# Mutational analysis of a nanobody against a Knr4/Smi1-like protein

Target, a Knr4/Smi1-like domain-containing protein from Alphaproteobacteria: MTPEDRKSLLVDFNGNPPATPASLRLFEMTAGLALPQDYVDFLRYENGGEGFIGSAYLILWRVEELLELNRAYQVTDYAPGLLLFGSDGGGEAFAFDRRSDIAPVVLVPFVGMDLKLIRPLASTFTAFLEAMPRLSI

Starting nanobody (VHH): EVQLVESGGGLVQAGGSLGLSCSASGLTISSYSLGWYRQAPGKQREFVARIRDDGRTYYADTVKGRFTISRDNAKNTVYLQMNSLKPEDTAVYYCSSDYRGAFFYWGQGTLVTVSS

Predicted starting complex, target first:
Amino acid sequence: MTPEDRKSLLVDFNGNPPATPASLRLFEMTAGLALPQDYVDFLRYENGGEGFIGSAYLILWRVEELLELNRAYQVTDYAPGLLLFGSDGGGEAFAFDRRSDIAPVVLVPFVGMDLKLIRPLASTFTAFLEAMPRLSI
Amino acid sequence: EVQLVESGGGLVQAGGSLGLSCSASGLTISSYSLGWYRQAPGKQREFVARIRDDGRTYYADTVKGRFTISRDNAKNTVYLQMNSLKPEDTAVYYCSSDYRGAFFYWGQGTLVTVSS
Repeated sequence: MTPEDRKSLLVDFNGNPPATPASLRLFEMTAGLALPQDYVDFLRYENGGEGFIGSAYLILWRVEELLELNRAYQVTDYAPGLLLFGSDGGGEAFAFDRRSDIAPVVLVPFVGMDLKLIRPLASTFTAFLEAMPRLSI
Repeated sequence: EVQLVESGGGLVQAGGSLGLSCSASGLTISSYSLGWYRQAPGKQREFVARIRDDGRTYYADTVKGRFTISRDNAKNTVYLQMNSLKPEDTAVYYCSSDYRGAFFYWGQGTLVTVSS
């Protein structure tokens, strides 16, 4: 995704200030995992936020919030292998499915969270963002 | 127990207006974002409007300029004023609350029917 394409896609998205290299390192050290590089690039541009991408409303969490929110939802108990990173605002969570090395983006309900209820959304975080204008959610 | 209870739904003619309200109990809305979603028969639930704890608002393109979300923290209540209603606005309207895009609560919904 070029910087121009990113700006256009995010025109109605209210992003947080960029994540610092220190906060990204702290996440990876504390979690014992690496984030997908395209997601790291996005966080360095805007550390999550909320608003519209196309006609889709979404909330993307700050990197500093990821571990606490995943712990609070007990993701390792209910959907082991997922890392939640946001919400559609309608009861569904966006997650990386880290059971695969490519960590594709999936949708999973917050209530009744279970790996059997996953819906595939995109193969990468970038593809997930680019697909949002065409999704009717 | 947290409860969100919608009211104000009903039958209205196209071009008319309707005000929805949603009363919260079991939580204090001042730290929460609040929203309205709707679901028409045979369709997926769709975003309508959101108001953050800091007062910032978001609207779906389909309702922008016609609908207004507001909150009254003292009454623990969120409102959706719907003007210039169209038959396409017919749906069950759901109130929601969340903390930072997490920990969602939902109301039971209120039916709005817009006749031509």

The site spans target strands (N14, E50, F52, Y57, I59), a helix (L69, A72, Y73) and loops (W61, D88 to G91). The binder's CDR2 faces the strands, CDR3 reaches the helix, and framework residues meet the glycine-rich loop. Numbering is sequential along each chain rather than by an antibody scheme. All structures and binding effects are computed and would need experimental confirmation.

## Y59→L

Binder Y59, in CDR2, only grazes target F52. Predicted binding after Y59→L is stronger, and this becomes the working design. Leucine is just as peripheral, so the contacts do not explain the gain.

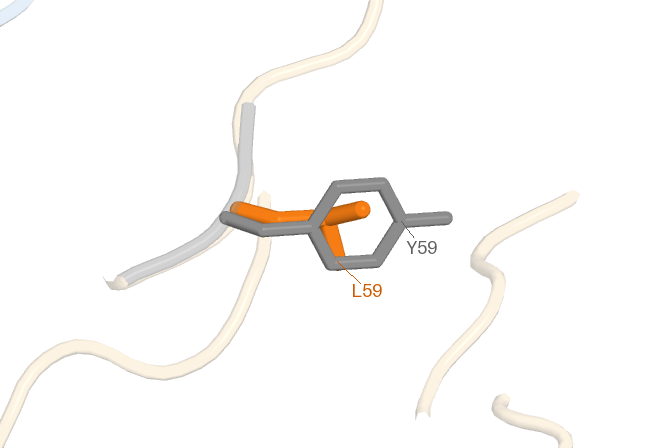
Y59→L, with the old side chain gray and the new orange; target residues, blue in other close-ups, are too distant to appear. Here and below, any dashes link polar atoms that lie close in one sampled model; a bond that most other predictions lack is treated as absent in the text.

## Y58→V

Binder Y58, in CDR2, lies against target E50, G51, F52 and Y57 and hydrogen-bonds to the E50 backbone. Where Y58→V is made, modelled affinity drops sharply, and tyrosine stays. The variant has no reliable binding pose. Valine is probably too short to cover this surface.

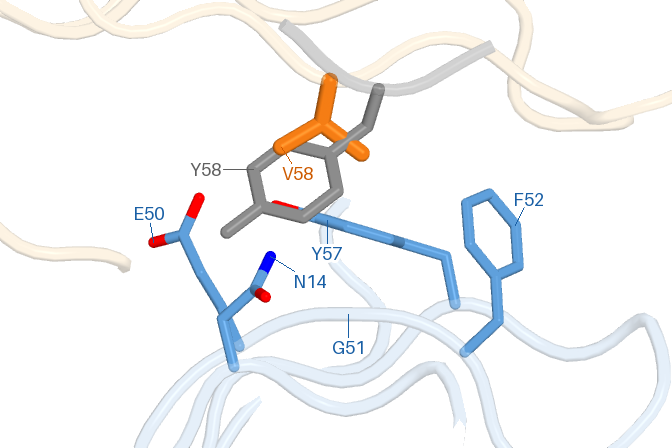
Y58→V beside target N14, E50, G51, F52 and Y57.

## F104→D

Binder F104, in CDR3, rests on target G89. The expected effect of F104→D on affinity is detrimental, so it is dropped. Aspartate only skims target Y73, G91 and F110, and neighbouring contacts shift, with binder F103 leaving target L69. A small charged group plausibly suits this nonpolar patch less than a ring does.

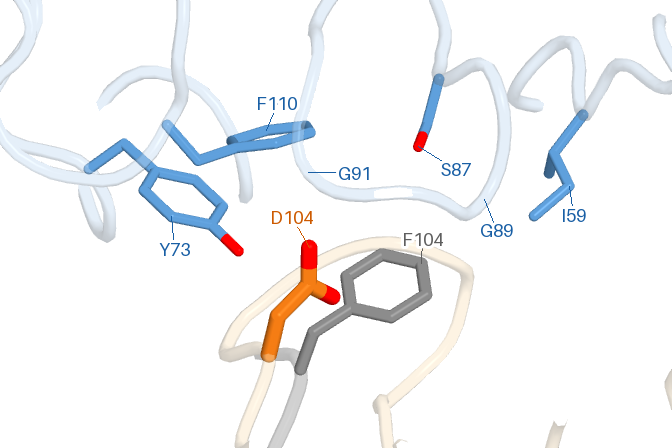
F104→D near target Y73, G89, G91 and F110.

## Y58→W

This mutation enlarges the binder ring that covers target E50, G51, F52 and Y57. The Y58→W variant's predicted engagement fades, and the working design is unchanged. Tryptophan hydrogen-bonds to target N14 but loses G51 and the E50 backbone bond, while binder R52 stops packing against E50. The site seems to prefer tyrosine's shape and hydroxyl to extra bulk.

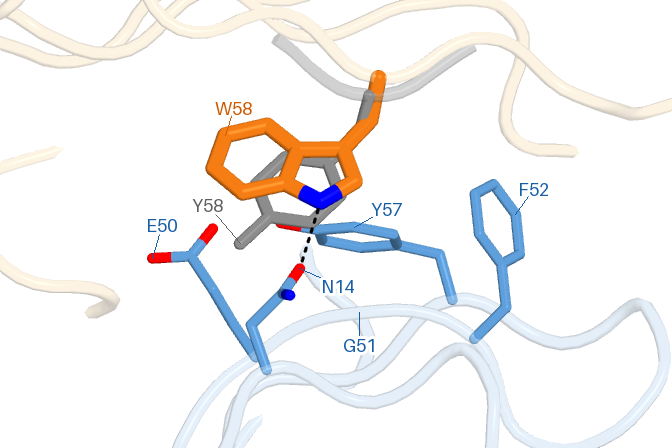
Y58→W beside target N14, E50, G51, F52 and Y57.

## F103→Y

Binder F103, in CDR3, contacts target L69, A72 and Y73, and its backbone hydrogen-bonds to Y73. As a variant of the working design, F103→Y is a stronger predicted binder and is carried forward. Tyrosine keeps all but the packing against Y73. Its hydroxyl may suit a partly exposed helix edge, although no new bond accounts for the gain.

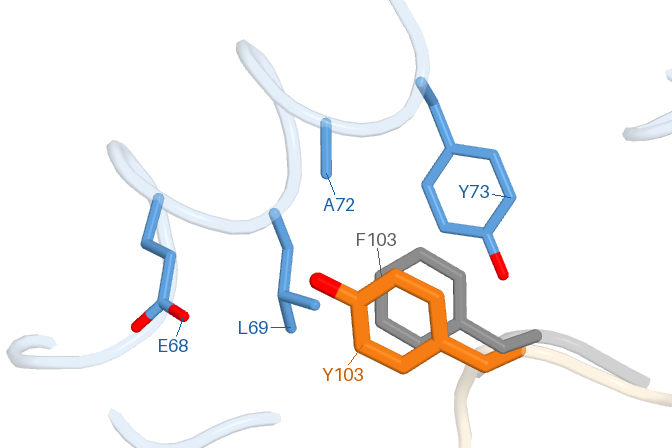
F103→Y against target E68, L69, A72 and Y73.

## R56→I/L59→Y/Y103→F

Binder R56 and L59 brush target N14 and F52, respectively, while binder Y103 sits on the helix. Computed binding after R56→I/L59→Y/Y103→F is weaker, and the set is discarded. Both CDR2 positions remain marginal, and phenylalanine regains packing against target Y73. Undoing two earlier gains could explain the loss, leaving isoleucine's effect unknown.

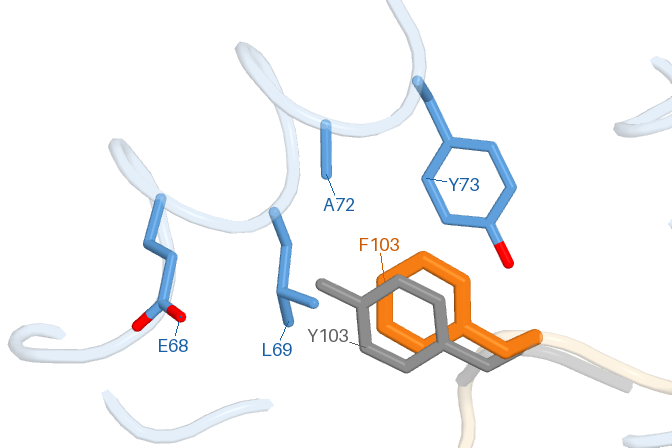
Y103→F against target E68, L69, A72 and Y73.

## R52→N/R56→F/T57→L

In the binder's CDR2, R52 forms a salt bridge with target E50, R56 grazes target N14, and T57 has no lasting contact. Where R52→N/R56→F/T57→L is made, predicted affinity climbs, and all three join the working design.

Asparagine hydrogen-bonds to target E50, while the other two remain peripheral. Elsewhere, binder R45 gains contact with target G90, and binder F104 with target I59. The interface may settle differently, but no single mutation can be credited.

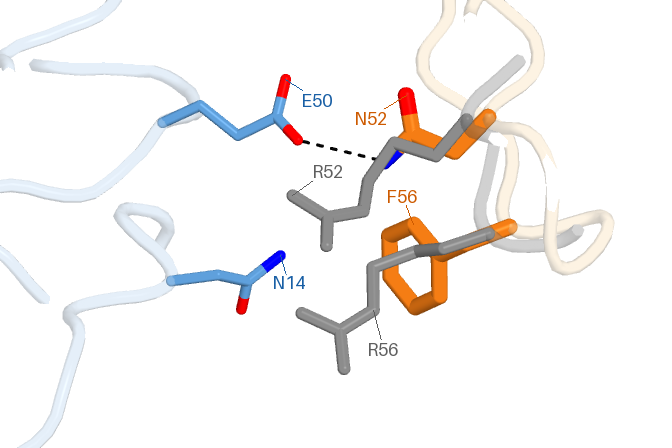
R52→N and R56→F with target N14 and E50.

## S31→G

Binder S31, in CDR1, makes no persistent target contact. Essentially no effect on affinity is expected from S31→G, and serine stays. Glycine also lies off the interface, which probably explains the tolerance.

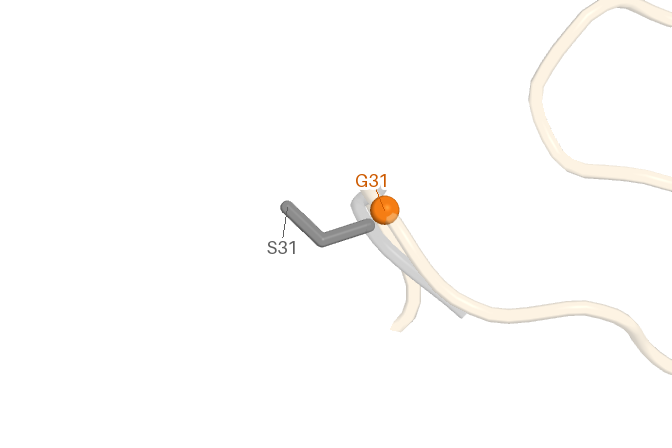
S31→G, with no target residue near enough to draw.

## G101→W/Y103→F/F104→Y

In the binder's CDR3, the G101 backbone hydrogen-bonds to target W61, Y103 meets the helix, and F104 contacts target I59 and G89. The G101→W/Y103→F/F104→Y variant's modelled engagement fades markedly, and it is set aside. No dependable pose emerges. Tryptophan could crowd the loop, or either hydroxyl change could be costly; this design cannot separate them.

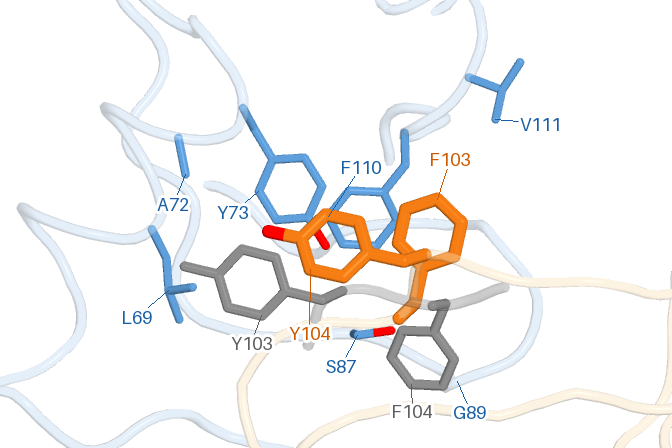
Y103→F and F104→Y laid onto the earlier pose, near target L69, A72, Y73, G89 and F110.

## Y103→I

Binder Y103 lies across target L69 and A72. Relative to the working design, Y103→I is a much weaker predicted binder and is not kept. Isoleucine touches target Y73 and retains the backbone bond, but leaves L69 and A72, suggesting that it cannot span the helix as a ring does. Binder R45 loses target G90, and binder R100 pairs with target E65 while approaching the like-charged R62.

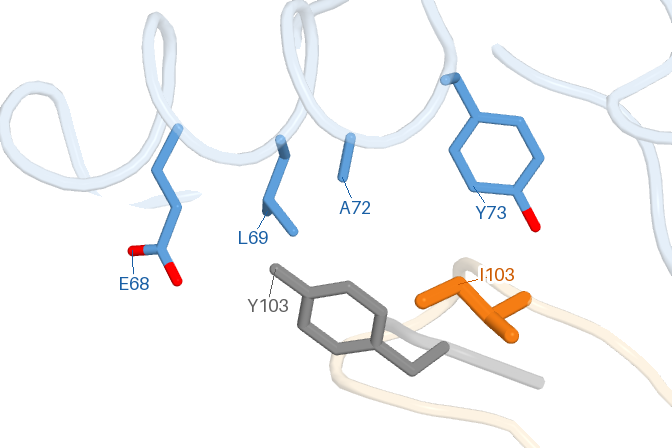
Y103→I against target E68, L69, A72 and Y73.

## Y103→F

This mutation removes only the hydroxyl from the binder ring on target L69 and A72. Predicted binding after Y103→F is far weaker, so tyrosine remains. Phenylalanine keeps those contacts and adds packing against target Y73; binder R50 gains packing against target E50, while binder R45 loses target G90. The hydroxyl again appears important, for reasons the contacts leave unclear.

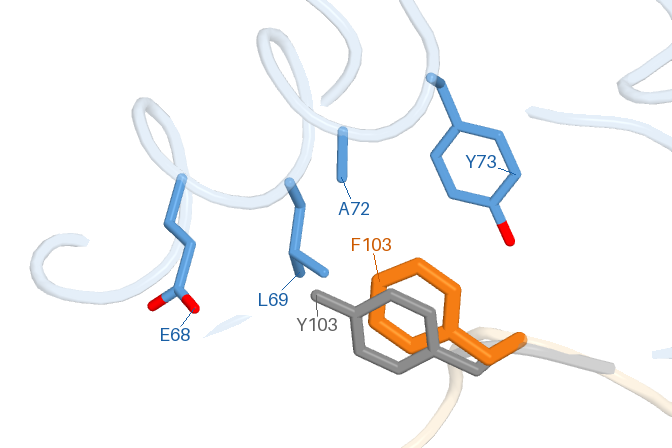
Y103→F beside target E68, L69, A72 and Y73.

## R50→Y

Binder R50, in CDR2, forms a salt bridge with target E50 and both touches and hydrogen-bonds to target Y57. Where R50→Y is made, computed affinity falls steeply, and arginine is retained. The variant cannot be placed with confidence, plausibly because a rigid, neutral ring cannot replace the charge pair.

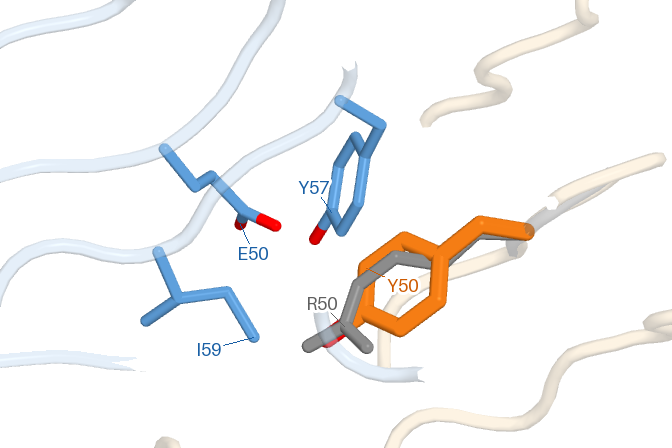
R50→Y laid onto the earlier pose, with target E50, Y57 and I59.

## F56→Y

Binder F56 lightly touches target N14. No appreciable effect on affinity is expected from F56→Y, and phenylalanine stays. Tyrosine gains a hydrogen bond to N14, while binder R45 loses target G90. A bond at the rim may add little because water competes for it.

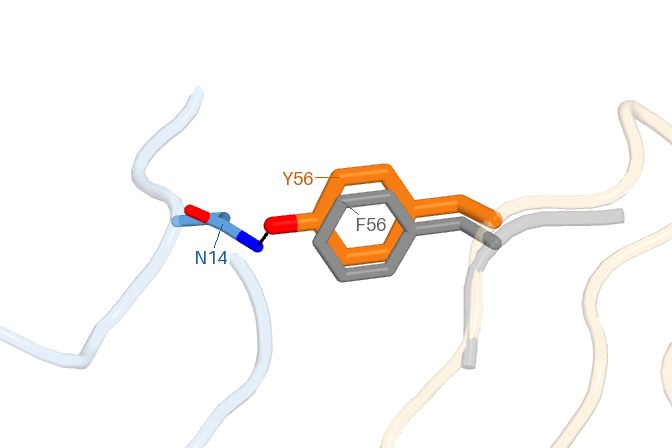
F56→Y beside target N14.

## G101→K

Binder G101 has no side chain and bonds to target W61 through its backbone. The G101→K variant's predicted engagement intensifies, making it the working design. Lysine preserves that bond, lies against target E50 and I59, and forms a salt bridge with E50. It probably fills unused space while bringing a complementary charge.

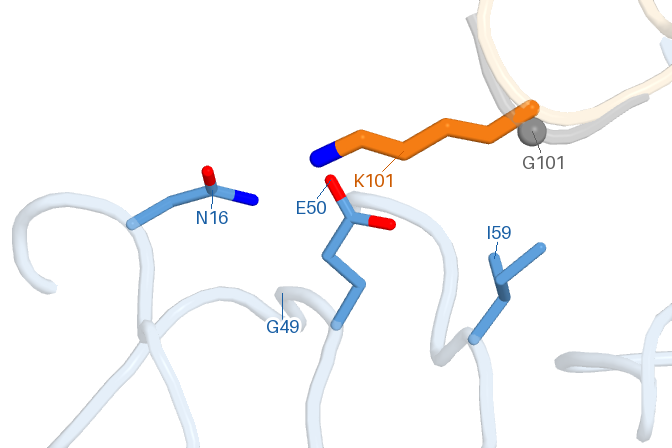
G101→K among target N16, G49, E50 and I59.

## N52→R/L59→Y/K101→G

Binder N52 and K101 both engage target E50, and binder L59 skims target F52. As a variant of the working design, N52→R/L59→Y/K101→G is a far weaker predicted binder and is discarded. Arginine restores its salt bridge and position 59 stays marginal, but lysine's side-chain contacts vanish. Binder Y58 shifts its E50 bond to the target backbone, and binder Y37 and R45 lose bonds to target D88 and G90. Reversing two individually favorable mutations probably contributes; arginine's share is unresolved.

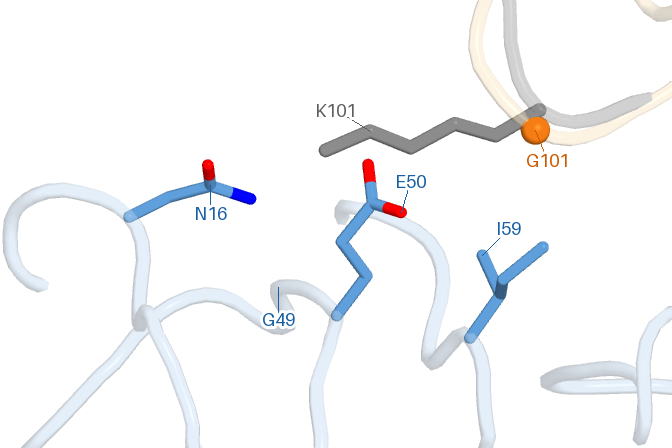
K101→G among target N16, G49, E50 and I59.

## N52→Y/Y58→Q/Y103→L

Binder N52 bonds to target E50, binder Y58 covers the strands, and binder Y103 rests on the helix. Modelled binding after N52→Y/Y58→Q/Y103→L is much weaker, and the working design stands. No credible pose is found. Losing both rings is a likely cause, though none of the mutations is isolated.

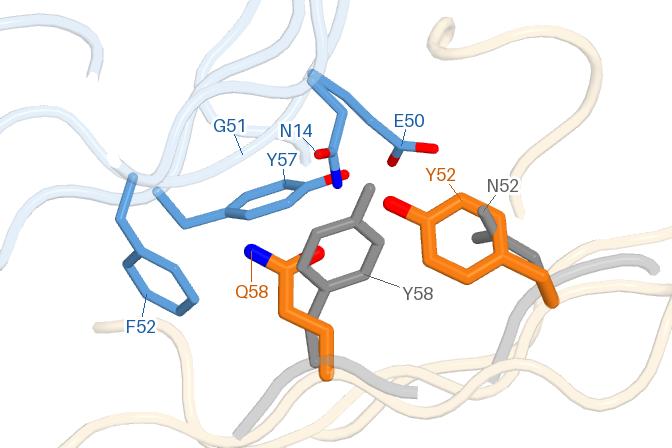
Y58→Q and N52→Y laid onto the earlier pose, near target N14, E50, F52 and Y57.

## Final design and target preferences

The best design carries R52→N/R56→F/T57→L/Y59→L/G101→K/F103→Y. It has a confidently modelled interface and is predicted to bind far better than the start.

Final sequence: EVQLVESGGGLVQAGGSLGLSCSASGLTISSYSLGWYRQAPGKQREFVARINDDGFLYLADTVKGRFTISRDNAKNTVYLQMNSLKPEDTAVYYCSSDYRKAYFYWGQGTLVTVSS

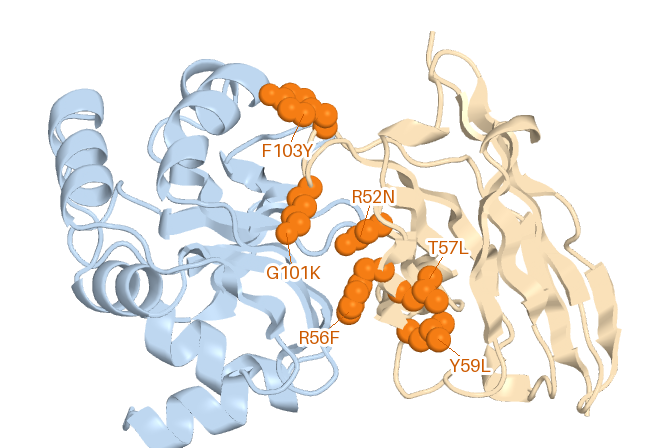
The final complex, with the target pale blue, the binder pale orange and mutated side chains as orange spheres.

The predictions favor a binder that surrounds target E50 with positive charges and hydrogen-bond donors, here R50, K101, N52 and Y58. They favor tyrosine at binder position 58 over the strands and at 103 on the helix, with phenylalanine at 104 against target I59, G89 and F110. Binder leucine 59 helps for unexplained reasons, while positions 31 and 56 tolerate the single mutations tried. Framework Y37, R45 and W106 hold the target's glycine-rich loop, and framework F47 meets target F52 and Y57, though none was varied.

The predictions disfavor valine or tryptophan at binder position 58, phenylalanine or isoleucine at 103, aspartate at 104, and tyrosine in place of the positively charged R50.